# A minibinder on a DsbA family oxidoreductase

The surface this binder covers, on a DsbA family oxidoreductase from Rhodospirillales, has two main parts. One is helical, with aromatic and aliphatic side chains set among several arginines. The other is made of short strands and glycine-rich loops, where small residues leave the backbone accessible.

Target sequence: MAHGPAHEESGSGNVSGPPRHGRTRQNTGMRRPERFPPPASASIIGAVNVLSPPRARLSIEVVFDLVCPWCFLGIRRLRRALRSRPDVMADMVWRPFLLNPDAGVGGIQRSDYIARRFGGEDRTRRLHTTLAELGRVEDIAFRFDLLHRSVSSLDAHRLVRMAARIGRADEAVDRLFTGYFTQGLDIGRQDVLLPLGVSLGLEQATLHRFLSGNAEVEDVHAENLRAHRLGINGVPCFVVSGRHAIAGAQEPEVLERLLDIAITEGEFA

Starting binder, 77 residues in length: MSRRFRFFLEETEEEIEEILDEYEDAIEELIRTEDKGEIEDPEVREALNDLKDRLALRFGISDDMFIDIVEEYAEER

Folding the sequences together gives this model.
Amino acid sequence: MAHGPAHEESGSGNVSGPPRHGRTRQNTGMRRPERFPPPASASIIGAVNVLSPPRARLSIEVVFDLVCPWCFLGIRRLRRALRSRPDVMADMVWRPFLLNPDAGVGGIQRSDYIARRFGGEDRTRRLHTTLAELGRVEDIAFRFDLLHRSVSSLDAHRLVRMAARIGRADEAVDRLFTGYFTQGLDIGRQDVLLPLGVSLGLEQATLHRFLSGNAEVEDVHAENLRAHRLGINGVPCFVVSGRHAIAGAQEPEVLERLLDIAITEGEFA
Amino acid sequence: MSRRFRFFLEETEEEIEEILDEYEDAIEELIRTEDKGEIEDPEVREALNDLKDRLALRFGISDDMFIDIVEEYAEER
């Protein structure tokens, strides 16, 4: 049975920054959003101006896989960078990447190539130790000891895309990463994905039909192909305003600089 | 040499390149022997693992990105 076009894109949670008033023609008005200083009499206390400056609006594409621990770390770092930037409104676009597109069929990955060439017997242990240390800073208690088998992320990506239809993709991504990496949940199983999606506000019967069918399967594969065609061969990769890409789970300070570059170039456009 | 996107900020690319320069001999051996399975020299293997771990720790670079970065570095030389 074909799924109906039950595609209500509710904008009720979508908040655009207020338009800047007093300028009908926009030249290079501001390189960064400005904040009013507190009044002089309350300068020590920091009285605030109730008129907020306009927020810079950016599109951030995140090319990621849900079984990639560097993606989990990098996305948490991006969120921390965004939290330190209330002058930025980020529209997140979640772009699937499949590290194991042949999960359950077999294939050779770049990590297998490295193991074959470098002979890294302790490589997995060293990687997990590094990630655990970095993860603690981002409140990620990695439980690699609970991850015993190859997991297909295809259906989890489909769930994120369905959650996007109700404005809940960002939370879906974080819950899927958390469930997999800190709780050992098998996010390749539909009986794990169904209750997670319901907890996000998706209707149970609709989600069950979605997961049982093929909706978004080819779309996820097309996203993976798109990433490779763009030269994105590793994740995470963050693409800001369709123009500025940065690879890797970068430190928040580096991500903030990427945001500044994108804001500055958007002002000159 | 350039792709459709630049994947690192300019100063980050400079830092990566400075680190890669420290391992130039090991990188050359990796490229020279690409068809030959495990690299025989254990000091080269250790250097490449150290390089990989440094890039991962400092810049969050995955194994897939590591190979692309090293190959691009070698091609520029």
């Amino acid at each position: 049975m074909a799924h109906g076009p039950a595609h209500e894109e509710s904008g009720s949670g979508n908040v655009s920054g207020p338009p800047r008033h007093g300028r009908t023609r926009q030249n290079t008005g501001m390189r960064r959003p400005e904040r009013f200083p507190p009044p002089a009499s309350a300068s020590i206390i920091g009285a605030v101006n109730v008129l907020s400056p306009p927020r810079a609006r950016l599109s951030i594409e995140v090319v990621f896989d849900l079984v990639c621990p560097w993606c989990f770390l990098g996305i948490r770092r991006l969120r921390r960078a965004l939290r330190s930037r209330p002058d930025v409104m980020a529209d997140m676009v979640w772009r699937p990447f499949l590290l194991n597109p042949d999960a359950g069929v077999g294939g050779i990955q770049r990590s297998d190539y490295i193991a074959r060439r470098f002979g890294g017997e302790d490589r997995t242990r060293r990687l997990h130790t590094t990630l655990a240390e970095l993860g603690r800073v981002e409140d990620i208690a990695f439980r690699f000891d609970l991850l015993h088998r190859s997991v297909s992320s295809l259906d989890a990506h489909r769930l994120v895309r369905m959650a996007a239809r109700i404005g809940r993709a960002d939370e879906a991504v974080d819950r899927l990463f958390t469930g997999y990496f800190t709780q050992g949940l098998d996010i390749g199983r539909q009986d794990v994905l169904l209750p997670l999606g319901v907890s996000l506000g998706l209707e149970q019967a609709t989600l069950h039909r979605f997961l049982s069918g093929n909706a978004e399967v080819e779309d996820v594969h097309a996203e993976n192909l798109r990433a490779h065609r763009l030269g994105i061969n590793g994740v995470p990769c963050f693409v800001v305003s369709g123009r500025h890409a940065i690879a890797g789970a970068q430190e928040p300070e580096v991500l903030e600089r990427l945001l500044d570059i994108a804001i500055t170039e958007g002002e000159f456009a | 040499m350039s792709r459709r996107f630049r994947f690192f900020l300019e100063e980050t690319e400079e830092e990566i390149e400075e680190i890669l320069d420290e391992y130039e001999d090991a990188i050359e051996e990796l490229i020279r022997t690409e068809d030959k399975g495990e690299i025989e020299d254990p000091e080269v293997r250790e250097a490449l693992n150290d390089l990989k771990d440094r890039l991962a720790l400092r810049f969050g670079i995955s194994d897939d990105m590591f190979i692309d970065i090293v190959e691009e570095y070698a091609e520029e030389r």

All structures and binding effects described here come from computation, and none is a laboratory measurement.

The binder's N-terminal loop lies along target A245 to A247. Its three helices and their connecting loops meet the helical part, around target Y113, I114, R117 and F118. Each candidate carries a few replacements in the binder and is compared with the reference, the best design so far, which at first is the starting binder.

## F8→H + E11→P

The candidate with F8→H + E11→P is a far poorer predicted binder. In the reference, binder F8 rests on target A247, while E11, in the first helix, lies against target R257 and forms a salt bridge with it. No reliable pose emerges for the candidate, so its contacts are unknown. Histidine is more polar than phenylalanine, and proline removes both the charge and a backbone NH; either could contribute. The starting binder remains the reference.

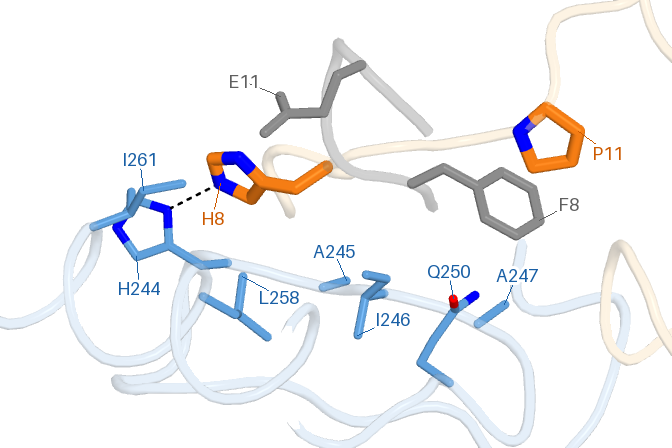
F8→H + E11→P near target A247 and Q250, with old side chains in gray, new ones in orange and target residues in blue. The close-ups each come from a single predicted structure, whose polar contacts are dashed; the text counts only contacts that most of the models share.

## T12→A + G60→N

T12→A + G60→N is predicted to diminish binding, and neither replacement is kept. Binder T12 only grazes target Q250 and V254, but G60, in the loop after the second helix, makes a backbone-to-backbone hydrogen bond with target A249. The candidate's placement is uncertain. Glycine allows close approaches and unusual backbone angles, so a side chain here may disturb that bond, although T12→A could share the cost.

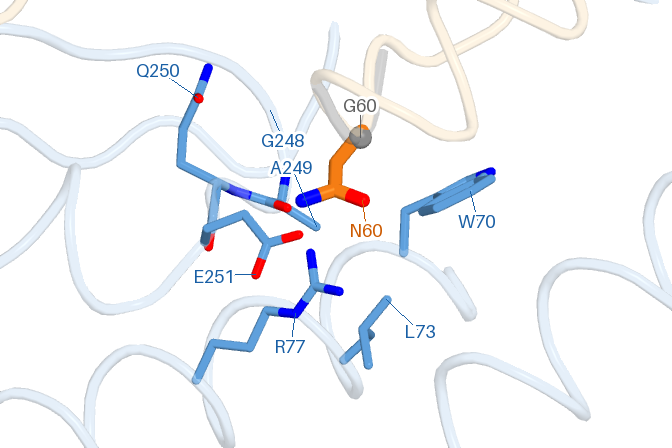
G60→N near target G248, A249 and Q250, with the designs superimposed.

## E11→I + D63→E

With E11→I + D63→E, the design is expected to be a weaker binder and is set aside. Isoleucine cannot reproduce the salt bridge from binder E11 to target R257. Binder D63, in the third helix, fits against target S111 and I114 and pairs with target R123. Glutamate retains the charge but reaches one carbon farther, perhaps too far for this site. Without a dependable pose, both explanations remain conjecture.

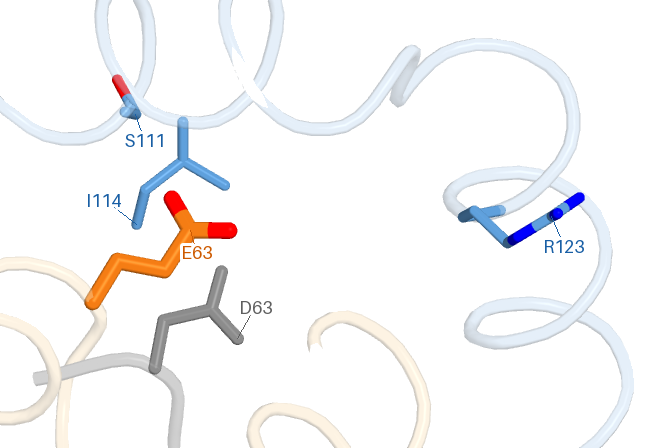
D63→E beside target S111, I114 and R123.

## R6→A + M65→E

The candidate carrying R6→A + M65→E is predicted to bind worse, leaving the reference unchanged. Binder R6 hardly reaches target A245, whereas M65 in the third helix lies across target G234, A247 and G248. These small residues suit a flexible nonpolar chain and offer no positive charge to compensate a carboxylate. That makes glutamate the likelier problem, but the replacements are not separated and the new complex cannot be modelled with confidence.

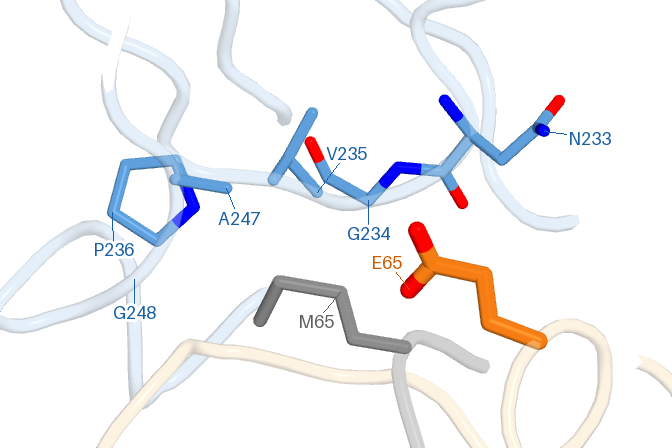
M65→E facing target G234, A247 and G248.

## F5→R + I67→F

F5→R + I67→F leaves predicted binding about the same. Binder F5, in the N-terminal loop, packs against target L230 and A245; arginine gives this up and merely brushes target G231 and N233. At binder position 67, phenylalanine meets the same target residues as isoleucine: R110, Y113 and I114.

Elsewhere, binder F8 leaves target A247, E46 gains a salt bridge to target R126, and N49 hydrogen-bonds to the backbone of target F118. Gains may offset losses, or the F5 contact may be dispensable. The pair is not carried forward.

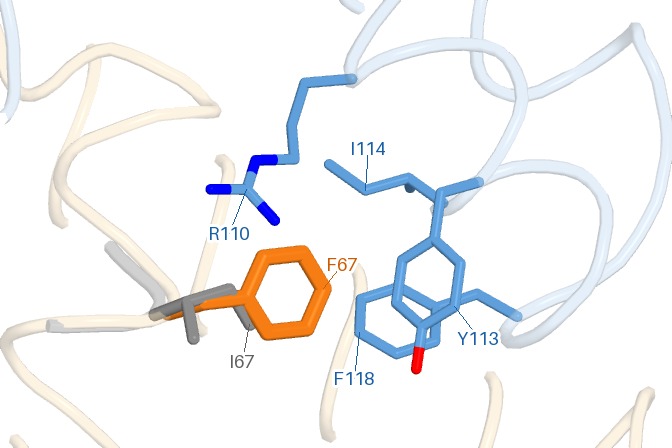
I67→F against target R110, Y113 and I114.

## N49→Y + F59→D

The design with N49→Y + F59→D is expected to be a much weaker binder. Both positions belong to the binder's second helix: N49 sits against target F118, and F59 lightly touches target A247 to Q250. The candidate has no trustworthy pose. Tyrosine may crowd F118, while aspartate puts a charge where a ring may have supported the binder's own fold. Both are dropped.

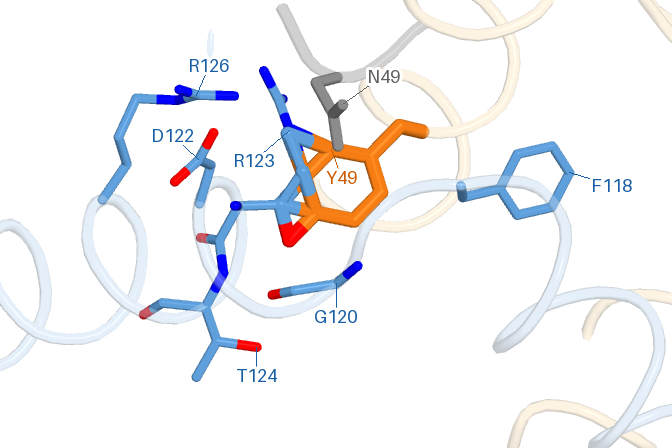
N49→Y near target F118, R123 and R126.

## F8→I + L9→F + E11→K

Together, F8→I + L9→F + E11→K give a poorer predicted binder, and the reference stands. Binder F8 and L9 originally cover target A247 and I246. The replacements keep this stretch hydrophobic but change its shape, and lysine puts a positive charge where E11 paired with target R257. Repulsion is plausible, though the pose is too uncertain to show it. Proline, isoleucine and lysine all remove the acid at position 11, but each comes with other replacements.

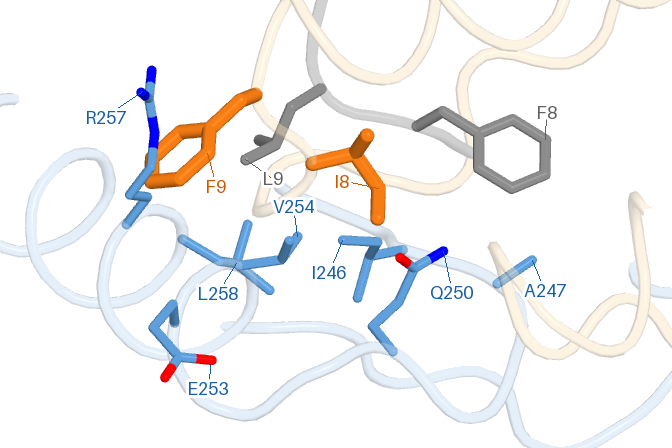
F8→I and L9→F near target I246, A247 and V254, with the designs overlaid.

## F59→W + I67→M

F59→W + I67→M makes no appreciable difference to predicted binding and is not adopted. Tryptophan turns the glancing contact of binder F59 into packing against target Q250. Methionine preserves the contacts of binder I67 with target R110, Y113 and I114. Binder N49 and S62 also gain hydrogen bonds to the backbone of target F118 and V235, respectively. Added contacts evidently need not improve the prediction, and position 67 appears to accept several hydrophobic shapes.

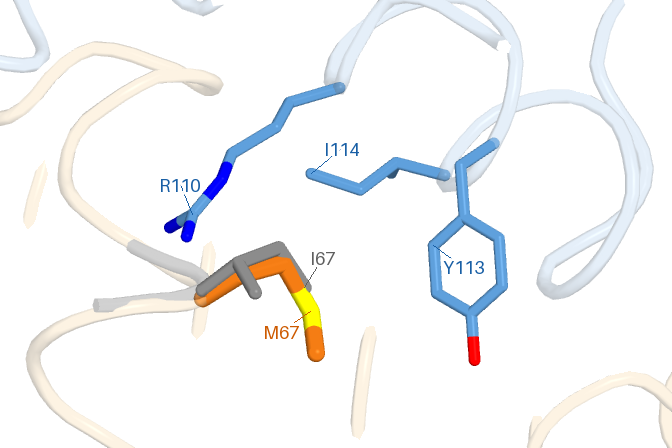
I67→M beside target R110, Y113 and I114.

## F7→Y + E38→Q + N49→V

The combination F7→Y + E38→Q + N49→V is predicted to bind worse and is discarded. Binder F7 nestles among target I232, A245 and A247, and its backbone hydrogen-bonds to that of A247. Binder E38 touches target G119, and N49 touches target F118. A tyrosine hydroxyl may be unwelcome in the nonpolar F7 site, and valine is less favorable in helices than many nonpolar residues and has no polar group. With no convincing pose, the cause stays open.

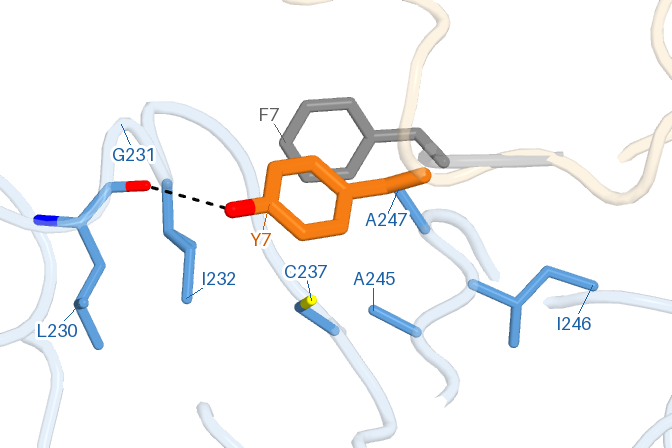
F7→Y among target I232, C237, A245 and A247.

## L30→F + E34→L

L30→F + E34→L is predicted to boost binding. In the binder's first helix, L30 contacts target F118, and phenylalanine extends that contact to target R117. In the following loop, E34 only skims R117, whereas the backbone of L34 hydrogen-bonds to target Y113. The larger ring plausibly covers more of this aromatic and arginine surface, though the loop replacement may matter as much.

Binder E46 and D53 also gain salt bridges to target R126 and R123, respectively, and N49 bonds to the backbone of target F118. This candidate becomes the reference.

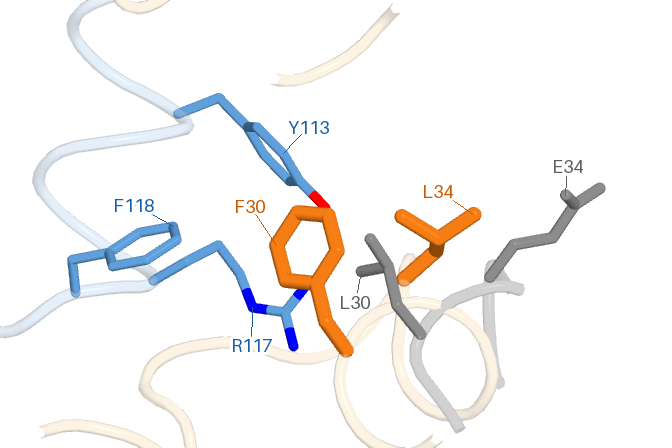
L30→F + E34→L against target Y113, R117 and F118.

## F8→W + F59→Y

Adding F8→W + F59→Y yields a poorer predicted binder, so neither is retained. Tryptophan keeps the contact of binder F8 with target A247 and reaches target Q250. Tyrosine 59, like the phenylalanine before it, scarcely touches target G248 to Q250. Binder S62 gains a bond to the backbone of target V235, but F7 loses its packing on target I246 and E11 its packing on target R257. The bulkier ring at position 8 may unsettle its neighbors.

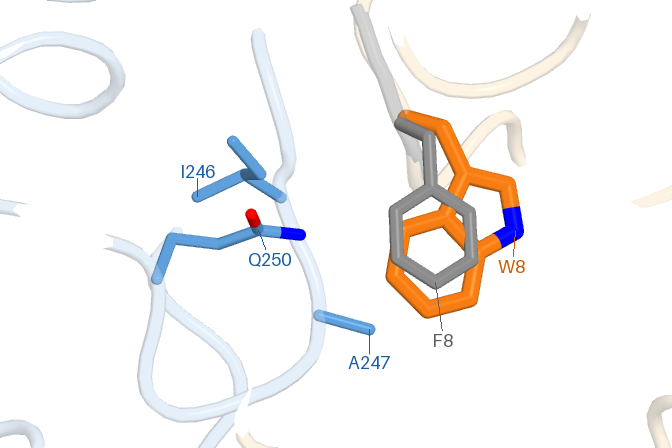
F8→W near target I246, A247 and Q250.

## L20→E + K52→L + I69→V

With L20→E + K52→L + I69→V, the design is expected to be a stronger binder. Binder positions 20 and 69 have no consistent target contact before or after. K52, in the second helix, lies against target F118 and R123, bringing two positive charges close together. Leucine keeps both contacts without the repulsion, which is the most direct explanation, although the other replacements could act through the fold.

Binder N49 trades its packing on target F118 for a hydrogen bond to target R123. Binder L57 and D64 gain contacts with target T130 and I114, while E11 and I67 lose packing on target R257 and R110. All three replacements enter the reference.

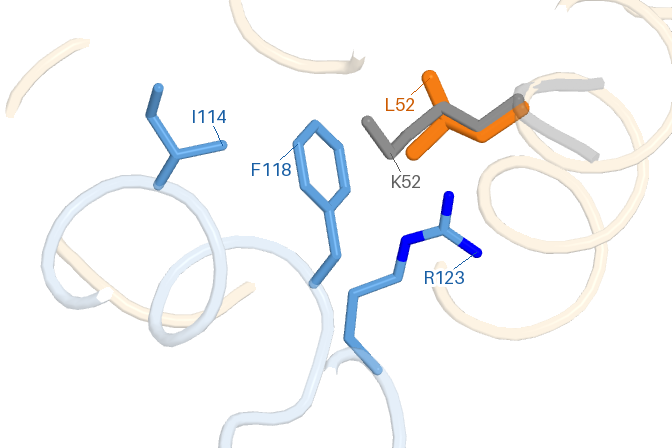
K52→L beside target I114, F118 and R123.

## L34→F + K36→E

The candidate with L34→F + K36→E is a better predicted binder. In the current reference, binder L34 makes only a faint contact, with target R117. Phenylalanine packs against target Y113, and its backbone hydrogen-bonds to both Y113 and R117. Binder K36, in the same loop, has no lasting contact; glutamate just reaches R117 and may suit the positive surroundings without forming a salt bridge.

Binder F30 now also meets target Y113 and I114, and N49 returns to target F118, while D64 leaves I114. The aromatic cluster seems to fit more closely, and both replacements are carried forward.

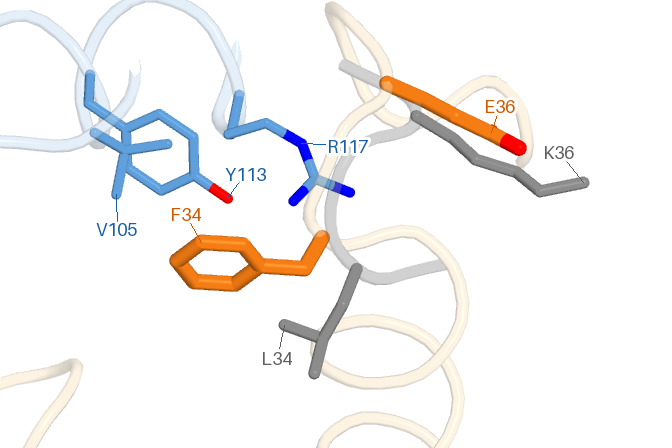
L34→F + K36→E near target Y113 and R117.

## F5→Y + E38→L + D64→V

F5→Y + E38→L + D64→V is predicted to diminish binding sharply. Binder F5 packs against target L230, V239 and A245, but tyrosine finds no stable contact. Leucine 38 settles on target F118, where glutamate only grazed the nearby residues. Binder D64 lies against target R110 and hydrogen-bonds to R110 and S111; valine instead meets target F97 and L99.

The pose shifts. Binder N49 and L57 find new contacts, but L9, F30 and E46 lose theirs with target R257, I114 and R126. Because the earlier F5→R candidate gave up the F5 packing at no net cost, the lost D64 bonds may be the larger factor. The reference stays.

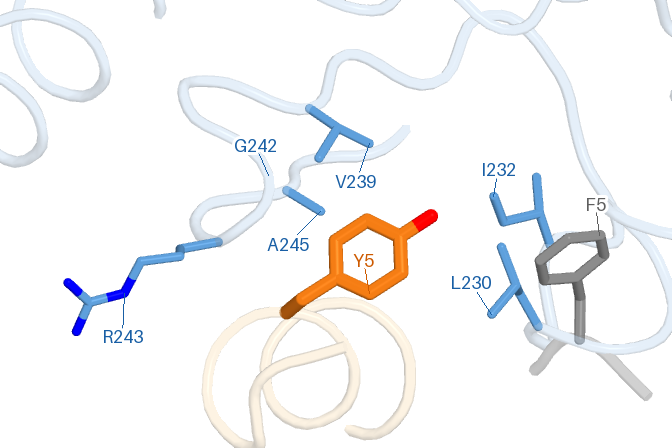
F5→Y near target L230, V239 and A245, with the two binders superimposed.

## F8→Y + R45→F

The design carrying F8→Y + R45→F is predicted to bind far worse and is not kept. Binder F8 lightly touches target A247 and Q250, while tyrosine only brushes target A245. In the second helix, R45 packs against target F118, and phenylalanine covers both F118 and G119.

Here too the binder moves. Its I67 and D68 reach target F118 and N233, but I39 loses its backbone hydrogen bond to target R117, F30 leaves target I114, and E46 parts from target R126. Another ring beside F118 may displace the existing network, though the tyrosine could also be responsible.

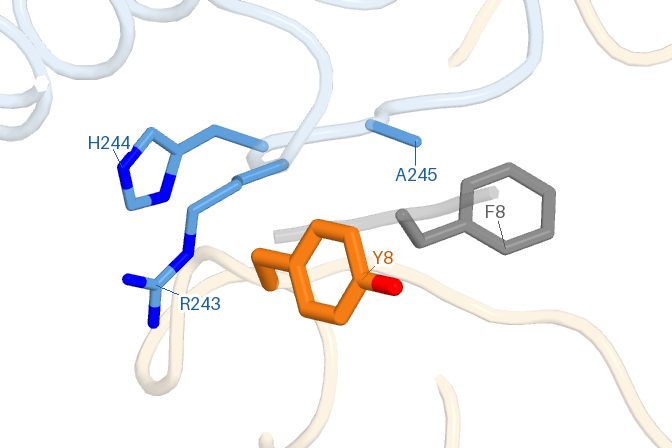
F8→Y near target R243, H244 and A245, with the two binders overlaid.

## The resulting design

The best design overall is the one reached with L34→F + K36→E. Relative to the start, it carries L20→E + L30→F + E34→F + K36→E + K52→L + I69→V. It is a far better predicted binder, with a confidently modelled interface.

Final sequence: MSRRFRFFLEETEEEIEEIEDEYEDAIEEFIRTFDEGEIEDPEVREALNDLLDRLALRFGISDDMFIDVVEEYAEER

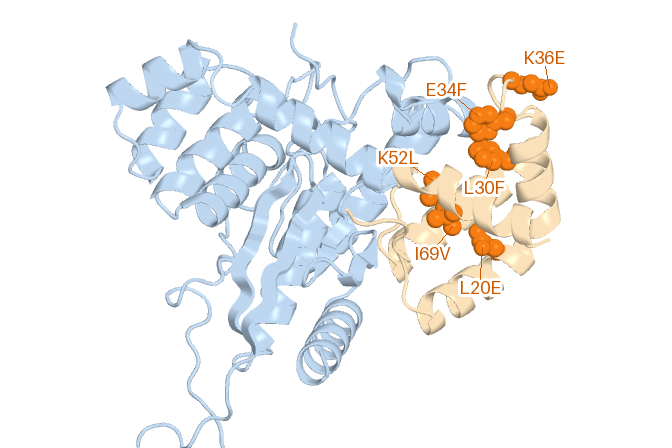
The whole final complex, with the target in pale blue, the binder in pale orange and side chains that differ from the start as orange spheres.

## What this target wants from a binder

The predictions favor hydrophobic cover over target Y113, I114, R117 and F118. Binder F30 and F34 supply rings, supported by I39, L48, L52, F66 and a fairly tolerant hydrophobic position 67. Backbone hydrogen bonds from the binder's 33 to 39 stretch hold target R117.

Around this patch, the predictions favor acids facing the target's arginines: binder E46 and D53 at R126, D53 and D63 at R123, D68 at R110, and E11 at R257. Binder N49 and D64 add hydrogen bonds. Position 52, between target F118 and R123, appears to prefer leucine to lysine.

Along the strands and loops, the favored design keeps nonpolar binder F7 and M65 over the small target residues, with backbone bonds from F7 and G60 to target A247 and A249. Binder F8 is best left alone, since every candidate that changes it is a poorer predicted binder.

The predictions argue against positive charge near the arginines, a carboxylate at position 65, and added bulk at positions 45, 49 and 60 that may displace existing bonds. Since the replacements always come in groups, each of these preferences is an inference.